# Nanobody swaps at a helix-and-loop surface of a rhodanese-like protein

The binder covers a patch of helices and loops on a rhodanese-like domain-containing protein from Tahibacter. Leucine, valine and alanine side chains form a nonpolar surface there, bordered by charged residues, a glutamine and exposed backbone groups. All structures and outcomes here are computed, and none has been tested by experiment.

Target sequence: MSLRARSVLAFATFAIGGLAAVAGSSQPPLAGDEVAAVDLAGWLRERREKLCVLDARSADAFDAGHLPGARRLADSAASDDGDTVVVYADRDVDAGVADALRRQSAARVLRLHGGLRAWNDEVLFPVLRGDASAGQRQRFEARAALSRYFGGTPRQLDPGEAAGRTRSRRGC

Starting nanobody (VHH): EVQLVESGGGLVQAGESLRLSCAASGSIAGALVVGWYRQPPGKQREGVAAILANVLIQYAESVKGRFAISKANAKNTVYLQMNSLRPEDTAVYYCKVVINGKEYWGQGTQVTVSS

This is the structural model for those sequences.
Amino acid sequence: MSLRARSVLAFATFAIGGLAAVAGSSQPPLAGDEVAAVDLAGWLRERREKLCVLDARSADAFDAGHLPGARRLADSAASDDGDTVVVYADRDVDAGVADALRRQSAARVLRLHGGLRAWNDEVLFPVLRGDASAGQRQRFEARAALSRYFGGTPRQLDPGEAAGRTRSRRGC
Amino acid sequence: EVQLVESGGGLVQAGESLRLSCAASGSIAGALVVGWYRQPPGKQREGVAAILANVLIQYAESVKGRFAISKANAKNTVYLQMNSLRPEDTAVYYCKVVINGKEYWGQGTQVTVSS
């Protein structure tokens, strides 16, 4: 089954990126050359001009599923029509790939933090735990809107269900 | 401005090996992509092997374990070692280099593998 039929359109963004918890946070800050999946999703939904998304994976991986509008790095020249380039792999892409892209162009080159896995987990199939705080619920609502926009499936677990034991699989 | 010239193609029997070379007229040391692509008779051009950013090497599934891509920056040359050749490897093989924001292609070299 392929996700290639899912195209992106429409707009509207919720600003949740500025609510980082300082003390006790389990998520480290992103490196300066990284972008979070939810922020990239917002940019794609806004249809930001001159945004280029490059997939650094194999042709077989790309054909099995890729980010909306992405092109394979191996099959594409470095674009001269983009102001911002986001490059990704299945997980974090090697920083050397981003460095090589920067040498080819004046574009701002960013790496997708957590790669396609983060896109799937945070954008397409976000999960709200049954014991989530009010802040976690608010962040989930923003992610759920992105999920619906990109054709994913947000899931809210009943109290007591462990999010880490439930993958984004359908049905038993 | 880079010119690419492929060589090393020819007619061989199944199971034999060939080594393709792609000589570049300028430096390829900083290339974003160096790769080999092929066009089988009556089919679209397809990727065979690529070196991305000097750190990632990718192969088509059909050639993994049989083909090896490499480059010699001091010679401005890209190589494709093709072992255990099969009739379905018959194609025109093209070299591609992406450097300085530009894409360059060679004119191709014919590889024909007889059964």
């Amino acid at each position: 089954m392929s996700l290639r039929a899912r195209s992106v359109l429409a707009f509207a963004t919720f600003a949740i990126g500025g609510l980082a918890a300082v003390a006790g946070s389990s998520q480290p800050p992103l490196a300066g050359d990284e972008v979070a999946a939810v922020d990239l999703a917002g940019w794609l939904r806004e249809r930001r001009e001159k945004l280029c998304v490059l997939d650094a994976r194999s042709a077989d991986a790309f054909d099995a599923g890729h980010l909306p509008g992405a092109r394979r790095l191996a099959d594409s020249a470095a674009s001269d029509d983009g102001d911002t380039v986001v490059v990704y792999a299945d997980r974090d892409v090697d920083a050397g790939v981003a460095d090589a892209l920067r040498r080819q162009s004046a574009a701002r080159v960013l790496r997708l933090h957590g790669g396609l896995r983060a896109w799937n987990d945070e954008v397409l199939f976000p999960v709200l735990r049954g014991d989530a705080s009010a802040g976690q619920r608010q962040r989930f609502e923003a992610r759920a809107a992105l999920s619906r926009y990109f054709g994913g499936t947000p899931r809210q677990l009943d109290p007591g269900e462990a999010a880490g034991r439930t993958r984004s699989r359908r049905g038993c | 401005e880079v010119q690419l010239v492929e060589s090393g193609g020819g007619l061989v029997q199944a199971g034999e090996s060939l080594r393709l070379s792609c000589a570049a007229s300028g430096s390829i040391a900083g290339a974003l992509v160096v790769g080999w692509y092929r066009q089988p008779p009556g089919k679209q051009r397809e990727g065979v092997a690529a070196i991305l950013a000097n750190v990632l090497i990718q192969y088509a599934e059909s050639v993994k374990g049989r083909f090896a891509i490499s480059k010699a920056n001091a010679k401005n040359t890209v190589y494709l070692q093709m072992n255990s050749l099969r009739p379905e490897d018959t194609a025109v093989y093209y070299c591609k280099v992406v450097i300085n924001g530009k894409e360059y292609w060679g004119q191709g070299t014919q590889v024909t593998v007889s059964s």

Numbering runs sequentially along each chain rather than by an antibody scheme. The starting design is the first running best.

## 1. p.Asn100Gly

The CDR3 swap p.Asn100Gly ranks about level with the running best and is not kept. Both residues hydrogen-bond to target Gln104 through their backbone, which probably explains why the side chain makes little difference.

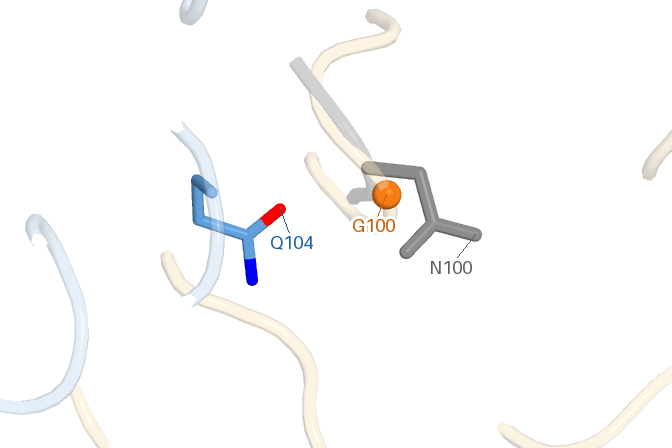
The swap p.Asn100Gly beside target Gln104, with the old residue gray, the new one orange and the target blue. The close-ups each come from a single predicted structure, whose polar contacts are dashed; some don't hold up in repeat predictions, and the text doesn't count them.

## 2. p.Leu32His + p.Ala50Val

With p.Leu32His + p.Ala50Val, the design ranks far worse. Leu32 in CDR1 nestles among target Leu73, Ala100, Leu101 and Gln104, while Ala50 in CDR2 grazes target Ala74. The variant cannot be placed reliably. Polar histidine may suit the mostly nonpolar patch poorly, but the swaps are not tested separately.

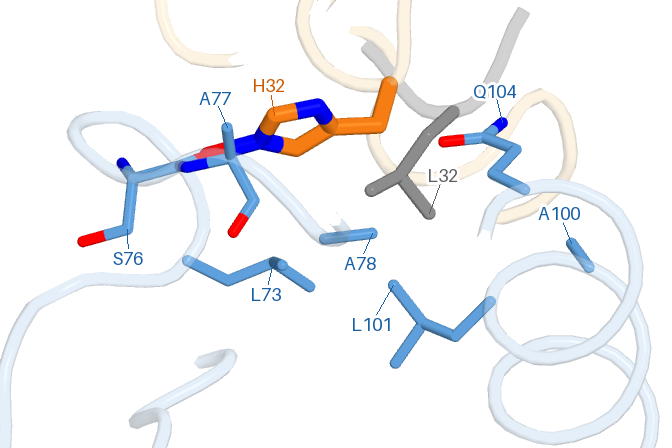
The swap p.Leu32His among target Leu73, Ala100, Leu101 and Gln104.

## 3. p.Gly30Ser + p.Leu32Met

The CDR1 pair p.Gly30Ser + p.Leu32Met ranks worse. Ser30 preserves the backbone hydrogen bond to target Gln104. Met32 still meets target Leu73, Ala100 and Leu101 but no longer Gln104, and binder Gly101 loses its backbone bond to that glutamine. A looser hold on Gln104 may be the cost, whichever swap causes it.

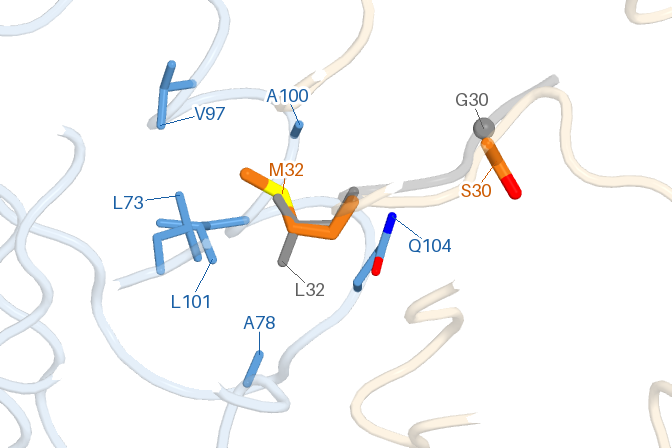
The swaps p.Gly30Ser + p.Leu32Met with target Leu73, Ala100, Leu101 and Gln104.

## 4. p.Leu32Asn

On its own, p.Leu32Asn ranks far worse. Leucine's contacts with target Leu73, Ala100, Leu101 and Gln104 give way to an uncertain binding arrangement. Asparagine is similar in size but polar, suggesting that this patch favors hydrocarbon over an amide that would have to shed its water.

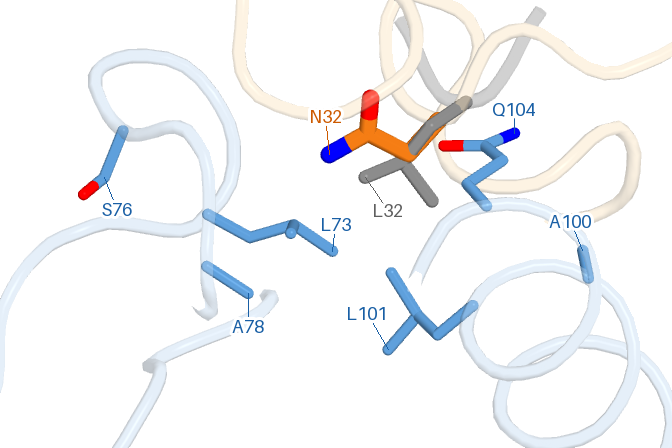
The swap p.Leu32Asn near target Leu73, Ala100, Leu101 and Gln104.

## 5. p.Leu32Phe + p.Gly101Phe

Combining p.Leu32Phe + p.Gly101Phe gives a far worse ranking. In the running best, Leu32 occupies the nonpolar patch and the CDR3 Gly101 backbone bonds to target Gln104; the variant has no dependable placement. Phenylalanine is nonpolar, so ring bulk or shape is a plausible problem at either position.

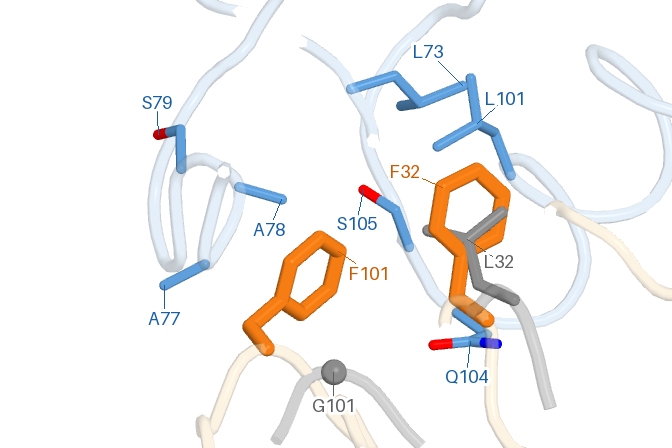
The swaps p.Leu32Phe + p.Gly101Phe with target Leu73, Ala77, Leu101 and Gln104.

## 6. p.Leu32Asn + p.Gly101Asn

The design carrying p.Leu32Asn + p.Gly101Asn ranks far worse. Its position is too uncertain to show what replaces the leucine packing or the glycine's bond to target Gln104. Asn32 alone suffices for a large drop, so this step says little about Asn101.

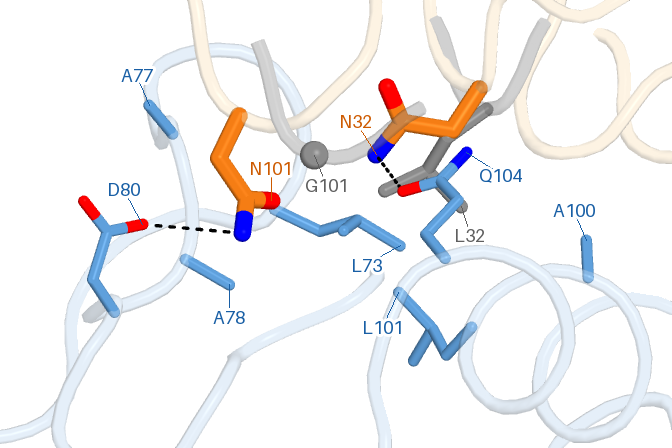
The swaps p.Leu32Asn + p.Gly101Asn beside target Leu73, Ala100, Leu101 and Gln104.

## 7. p.Ala53Leu + p.Gln58Asp

In CDR2, p.Ala53Leu + p.Gln58Asp ranks far worse. Binder Ala53 rests against target Val97, while Gln58 hydrogen-bonds to target Arg72 and the backbone of Ala56 and Arg57. No trustworthy arrangement emerges for the variant. Leucine may crowd the site, or aspartate, shorter than glutamine and lacking its amide donor, may fail to replace those bonds.

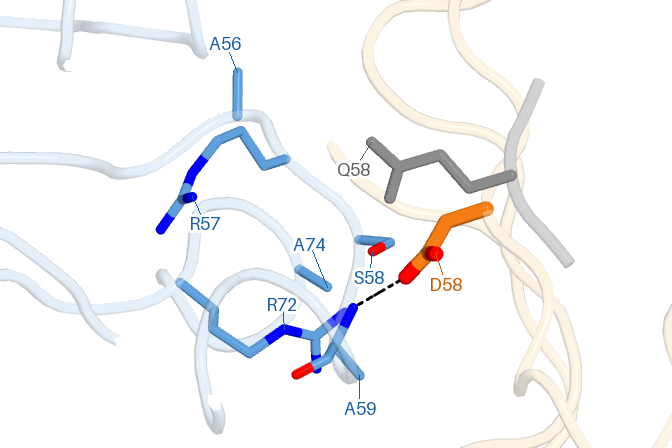
The swap p.Gln58Asp with target Ala56, Arg57, Ser58 and Arg72.

## 8. p.Leu52Asp + p.Leu56Arg

After p.Leu52Asp + p.Leu56Arg, the design ranks far worse. These CDR2 leucines lie against target Ala74 and Val97, respectively, and the contacts of their charged replacements cannot be assigned. Burying a carboxylate beside Ala74 could be costly, although neither swap can be singled out.

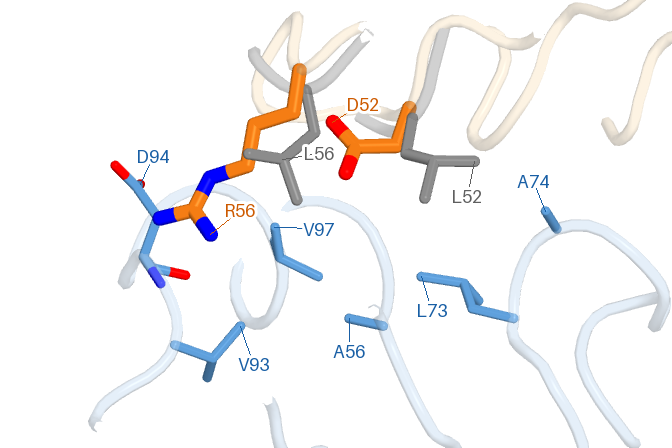
The p.Leu52Asp + p.Leu56Arg variant laid onto the earlier design's pose, with target Ala74, Asp94 and Val97.

## 9. p.Ile99Leu

The CDR3 swap p.Ile99Leu ranks worse. Isoleucine and leucine differ only in branching, and each just brushes target Gln104. The contacts do not explain the decline.

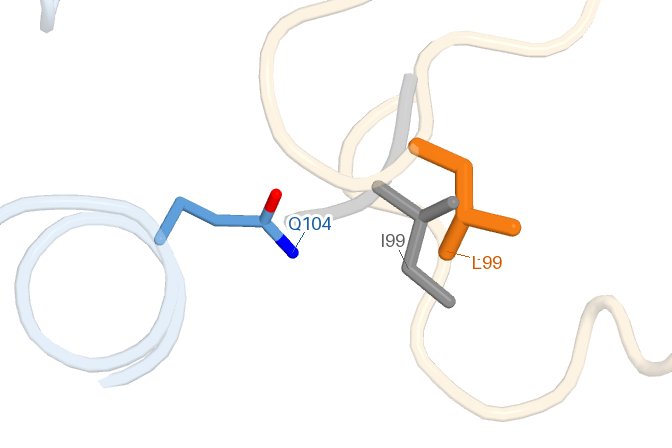
The swap p.Ile99Leu next to target Gln104.

## 10. p.Gly30Asn + p.Leu56Thr

The pair p.Gly30Asn + p.Leu56Thr ranks better and becomes the running best. Asn30 retains the backbone bond to target Gln104. Thr56 gives up leucine's packing against target Val97 and only skims it and Asp94. Nearby, binder Leu52 gains contact with target Ala56, and binder Val55 with target Asp94. A resettled CDR2 may account for the gain, though neither swap is isolated.

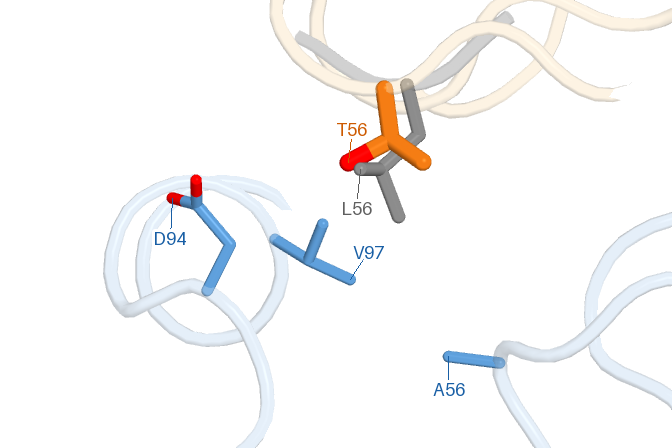
The swap p.Leu56Thr with target Ala56, Asp94 and Val97.

## 11. p.Leu52Gly + p.Tyr59Arg + p.Ile99Val

Together, p.Leu52Gly + p.Tyr59Arg + p.Ile99Val rank far worse. Beforehand, Leu52 sits against target Ala56 and Ala74, whereas CDR2 Tyr59 has only glancing contact with target Ser58 and Asp60, as Ile99 does with Gln104. The variant's placement is unresolved. Losing the leucine's nonpolar surface is a plausible cause, but the other swaps may contribute.

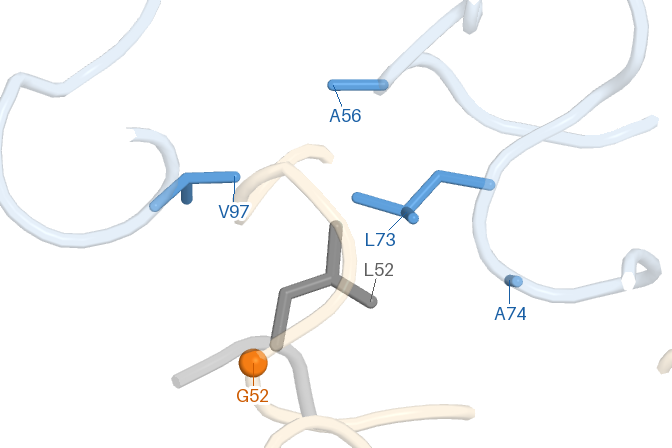
The swap p.Leu52Gly, with the variant laid onto the earlier design's pose, near target Ala56, Leu73, Ala74 and Val97.

## 12. p.Ala53Gly

With p.Ala53Gly, the design ranks better, and the swap is carried forward. Alanine's contact with target Val97 is replaced by light touches on target Gly96 and Ala100, while binder Val55 now also presses against Gly96. Removing the methyl group may let CDR2 settle closer to the helix, which would also fit the poor result of the Leu53 variant in step 7.

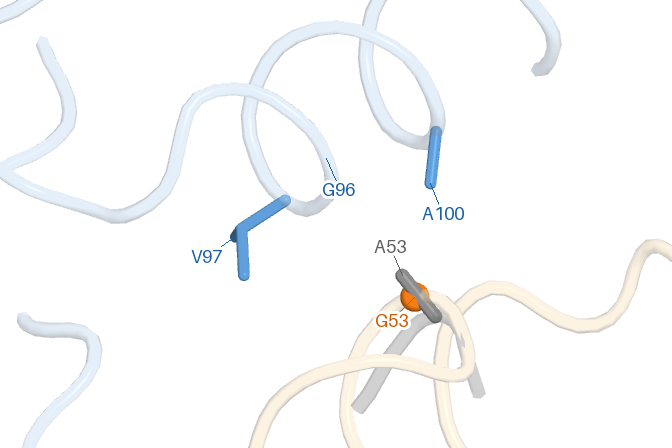
The swap p.Ala53Gly beside target Gly96, Val97 and Ala100.

## 13. p.Gln58Gly + p.Gly101Tyr + p.Glu103Arg

The set p.Gln58Gly + p.Gly101Tyr + p.Glu103Arg ranks far worse, and its new contacts cannot be read reliably. Glycine removes the side chain that bonds to the target's Ala56 and Arg57 backbone and to Arg72. Tyrosine adds bulk where binder Gly101 bonds to target Gln104, and arginine reverses the charge of CDR3 Glu103, which lies against target Ala77. Any of these could matter.

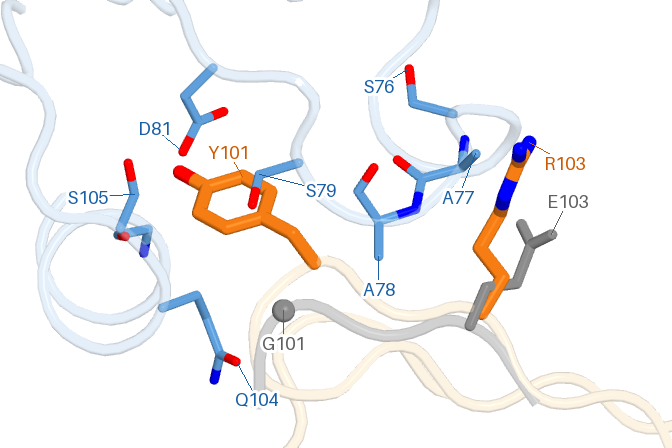
The swaps p.Gly101Tyr + p.Glu103Arg, with the variant laid onto the earlier design's pose, near target Ala77, Ala78 and Gln104.

## 14. p.Thr56Arg + p.Gln58Asn + p.Gly101Arg

Introducing p.Thr56Arg + p.Gln58Asn + p.Gly101Arg gives a better ranking, and all three swaps join the running best. Where Thr56 hardly reaches the target, Arg56 forms a salt bridge with Asp94, lies along Ala56 and Val97, and hydrogen-bonds to the Ala56 backbone. Its hydrocarbon stem and charged tip appear to suit this mixed surface. Arg56 also occurs in step 8, so that drop may reflect Asp52 or the different surrounding sequence.

Asn58 keeps the bonds to the target's Ala56 and Arg57 backbone but loses the one to Arg72. Arg101 retains the backbone bond to target Gln104, adding packing and a bond to that residue's own backbone. The gain belongs to the set as a whole.

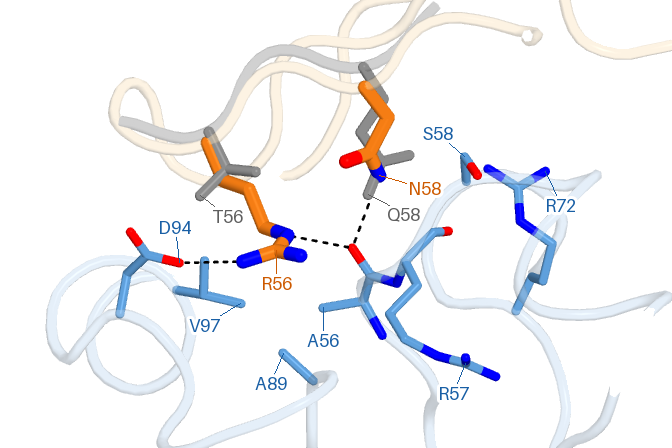
The swaps p.Thr56Arg + p.Gln58Asn with target Ala56, Arg57, Ser58, Asp94 and Val97.

## 15. p.Leu32Tyr

The swap p.Leu32Tyr ranks far worse. Tyrosine keeps leucine's contacts with target Leu73, Ala100 and Leu101 and also reaches Gln104, while framework Tyr37 gains a hydrogen bond to target Asp75. However, the binder's Arg101 backbone loses its bond to Gln104. The larger ring may disturb the neighboring CDR3 despite the added contacts.

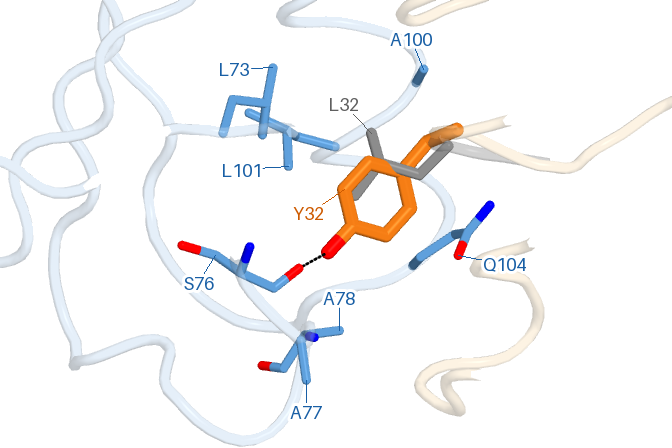
The swap p.Leu32Tyr among target Leu73, Ala100, Leu101 and Gln104.

## The resulting design and the target's preferences

The overall best is the design from step 14, carrying p.Gly30Asn + p.Ala53Gly + p.Leu56Arg + p.Gln58Asn + p.Gly101Arg relative to the start. It ranks far better than the starting nanobody, and its interface is predicted with confidence.

Final sequence: EVQLVESGGGLVQAGESLRLSCAASGSIANALVVGWYRQPPGKQREGVAAILGNVRINYAESVKGRFAISKANAKNTVYLQMNSLRPEDTAVYYCKVVINRKEYWGQGTQVTVSS

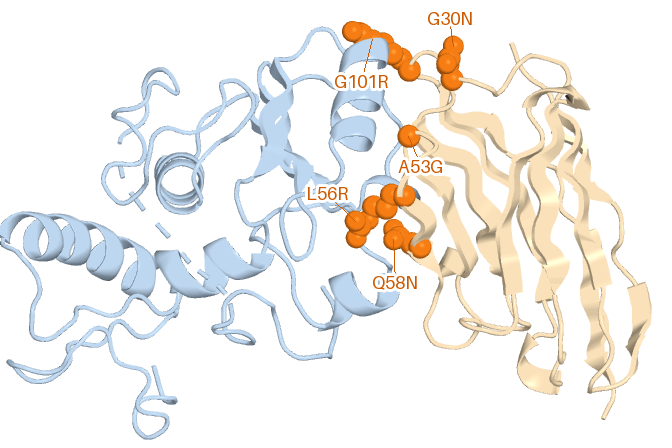
The whole final complex, with the target pale blue, the binder pale orange and side chains that differ from the start as orange spheres.

The predictions favor an aliphatic core, with binder Leu32 against target Leu73, Ala100 and Leu101, and binder Val33 and Leu52 against target Ala74. Binder Tyr37 and Lys96 hydrogen-bond to the Ala74 backbone. In CDR2, the favored combination is glycine at 53, valine at 55, an arginine at 56 reaching target Asp94, and an amide at 58 for the target's loop backbone. Binder positions 30, 100 and 101 hold target Gln104 through their backbones, with glycine tolerated at 100 and arginine adding contacts at 101.

The predictions disfavor polar or aromatic replacements for Leu32, and leucine in place of Ile99. Variants that lose the backbone bond from position 101 also rank worse. Methionine at 32, aspartate or glycine at 52 or 58, leucine at 53 and aromatics at 101 all warrant caution, although each appears only alongside other swaps.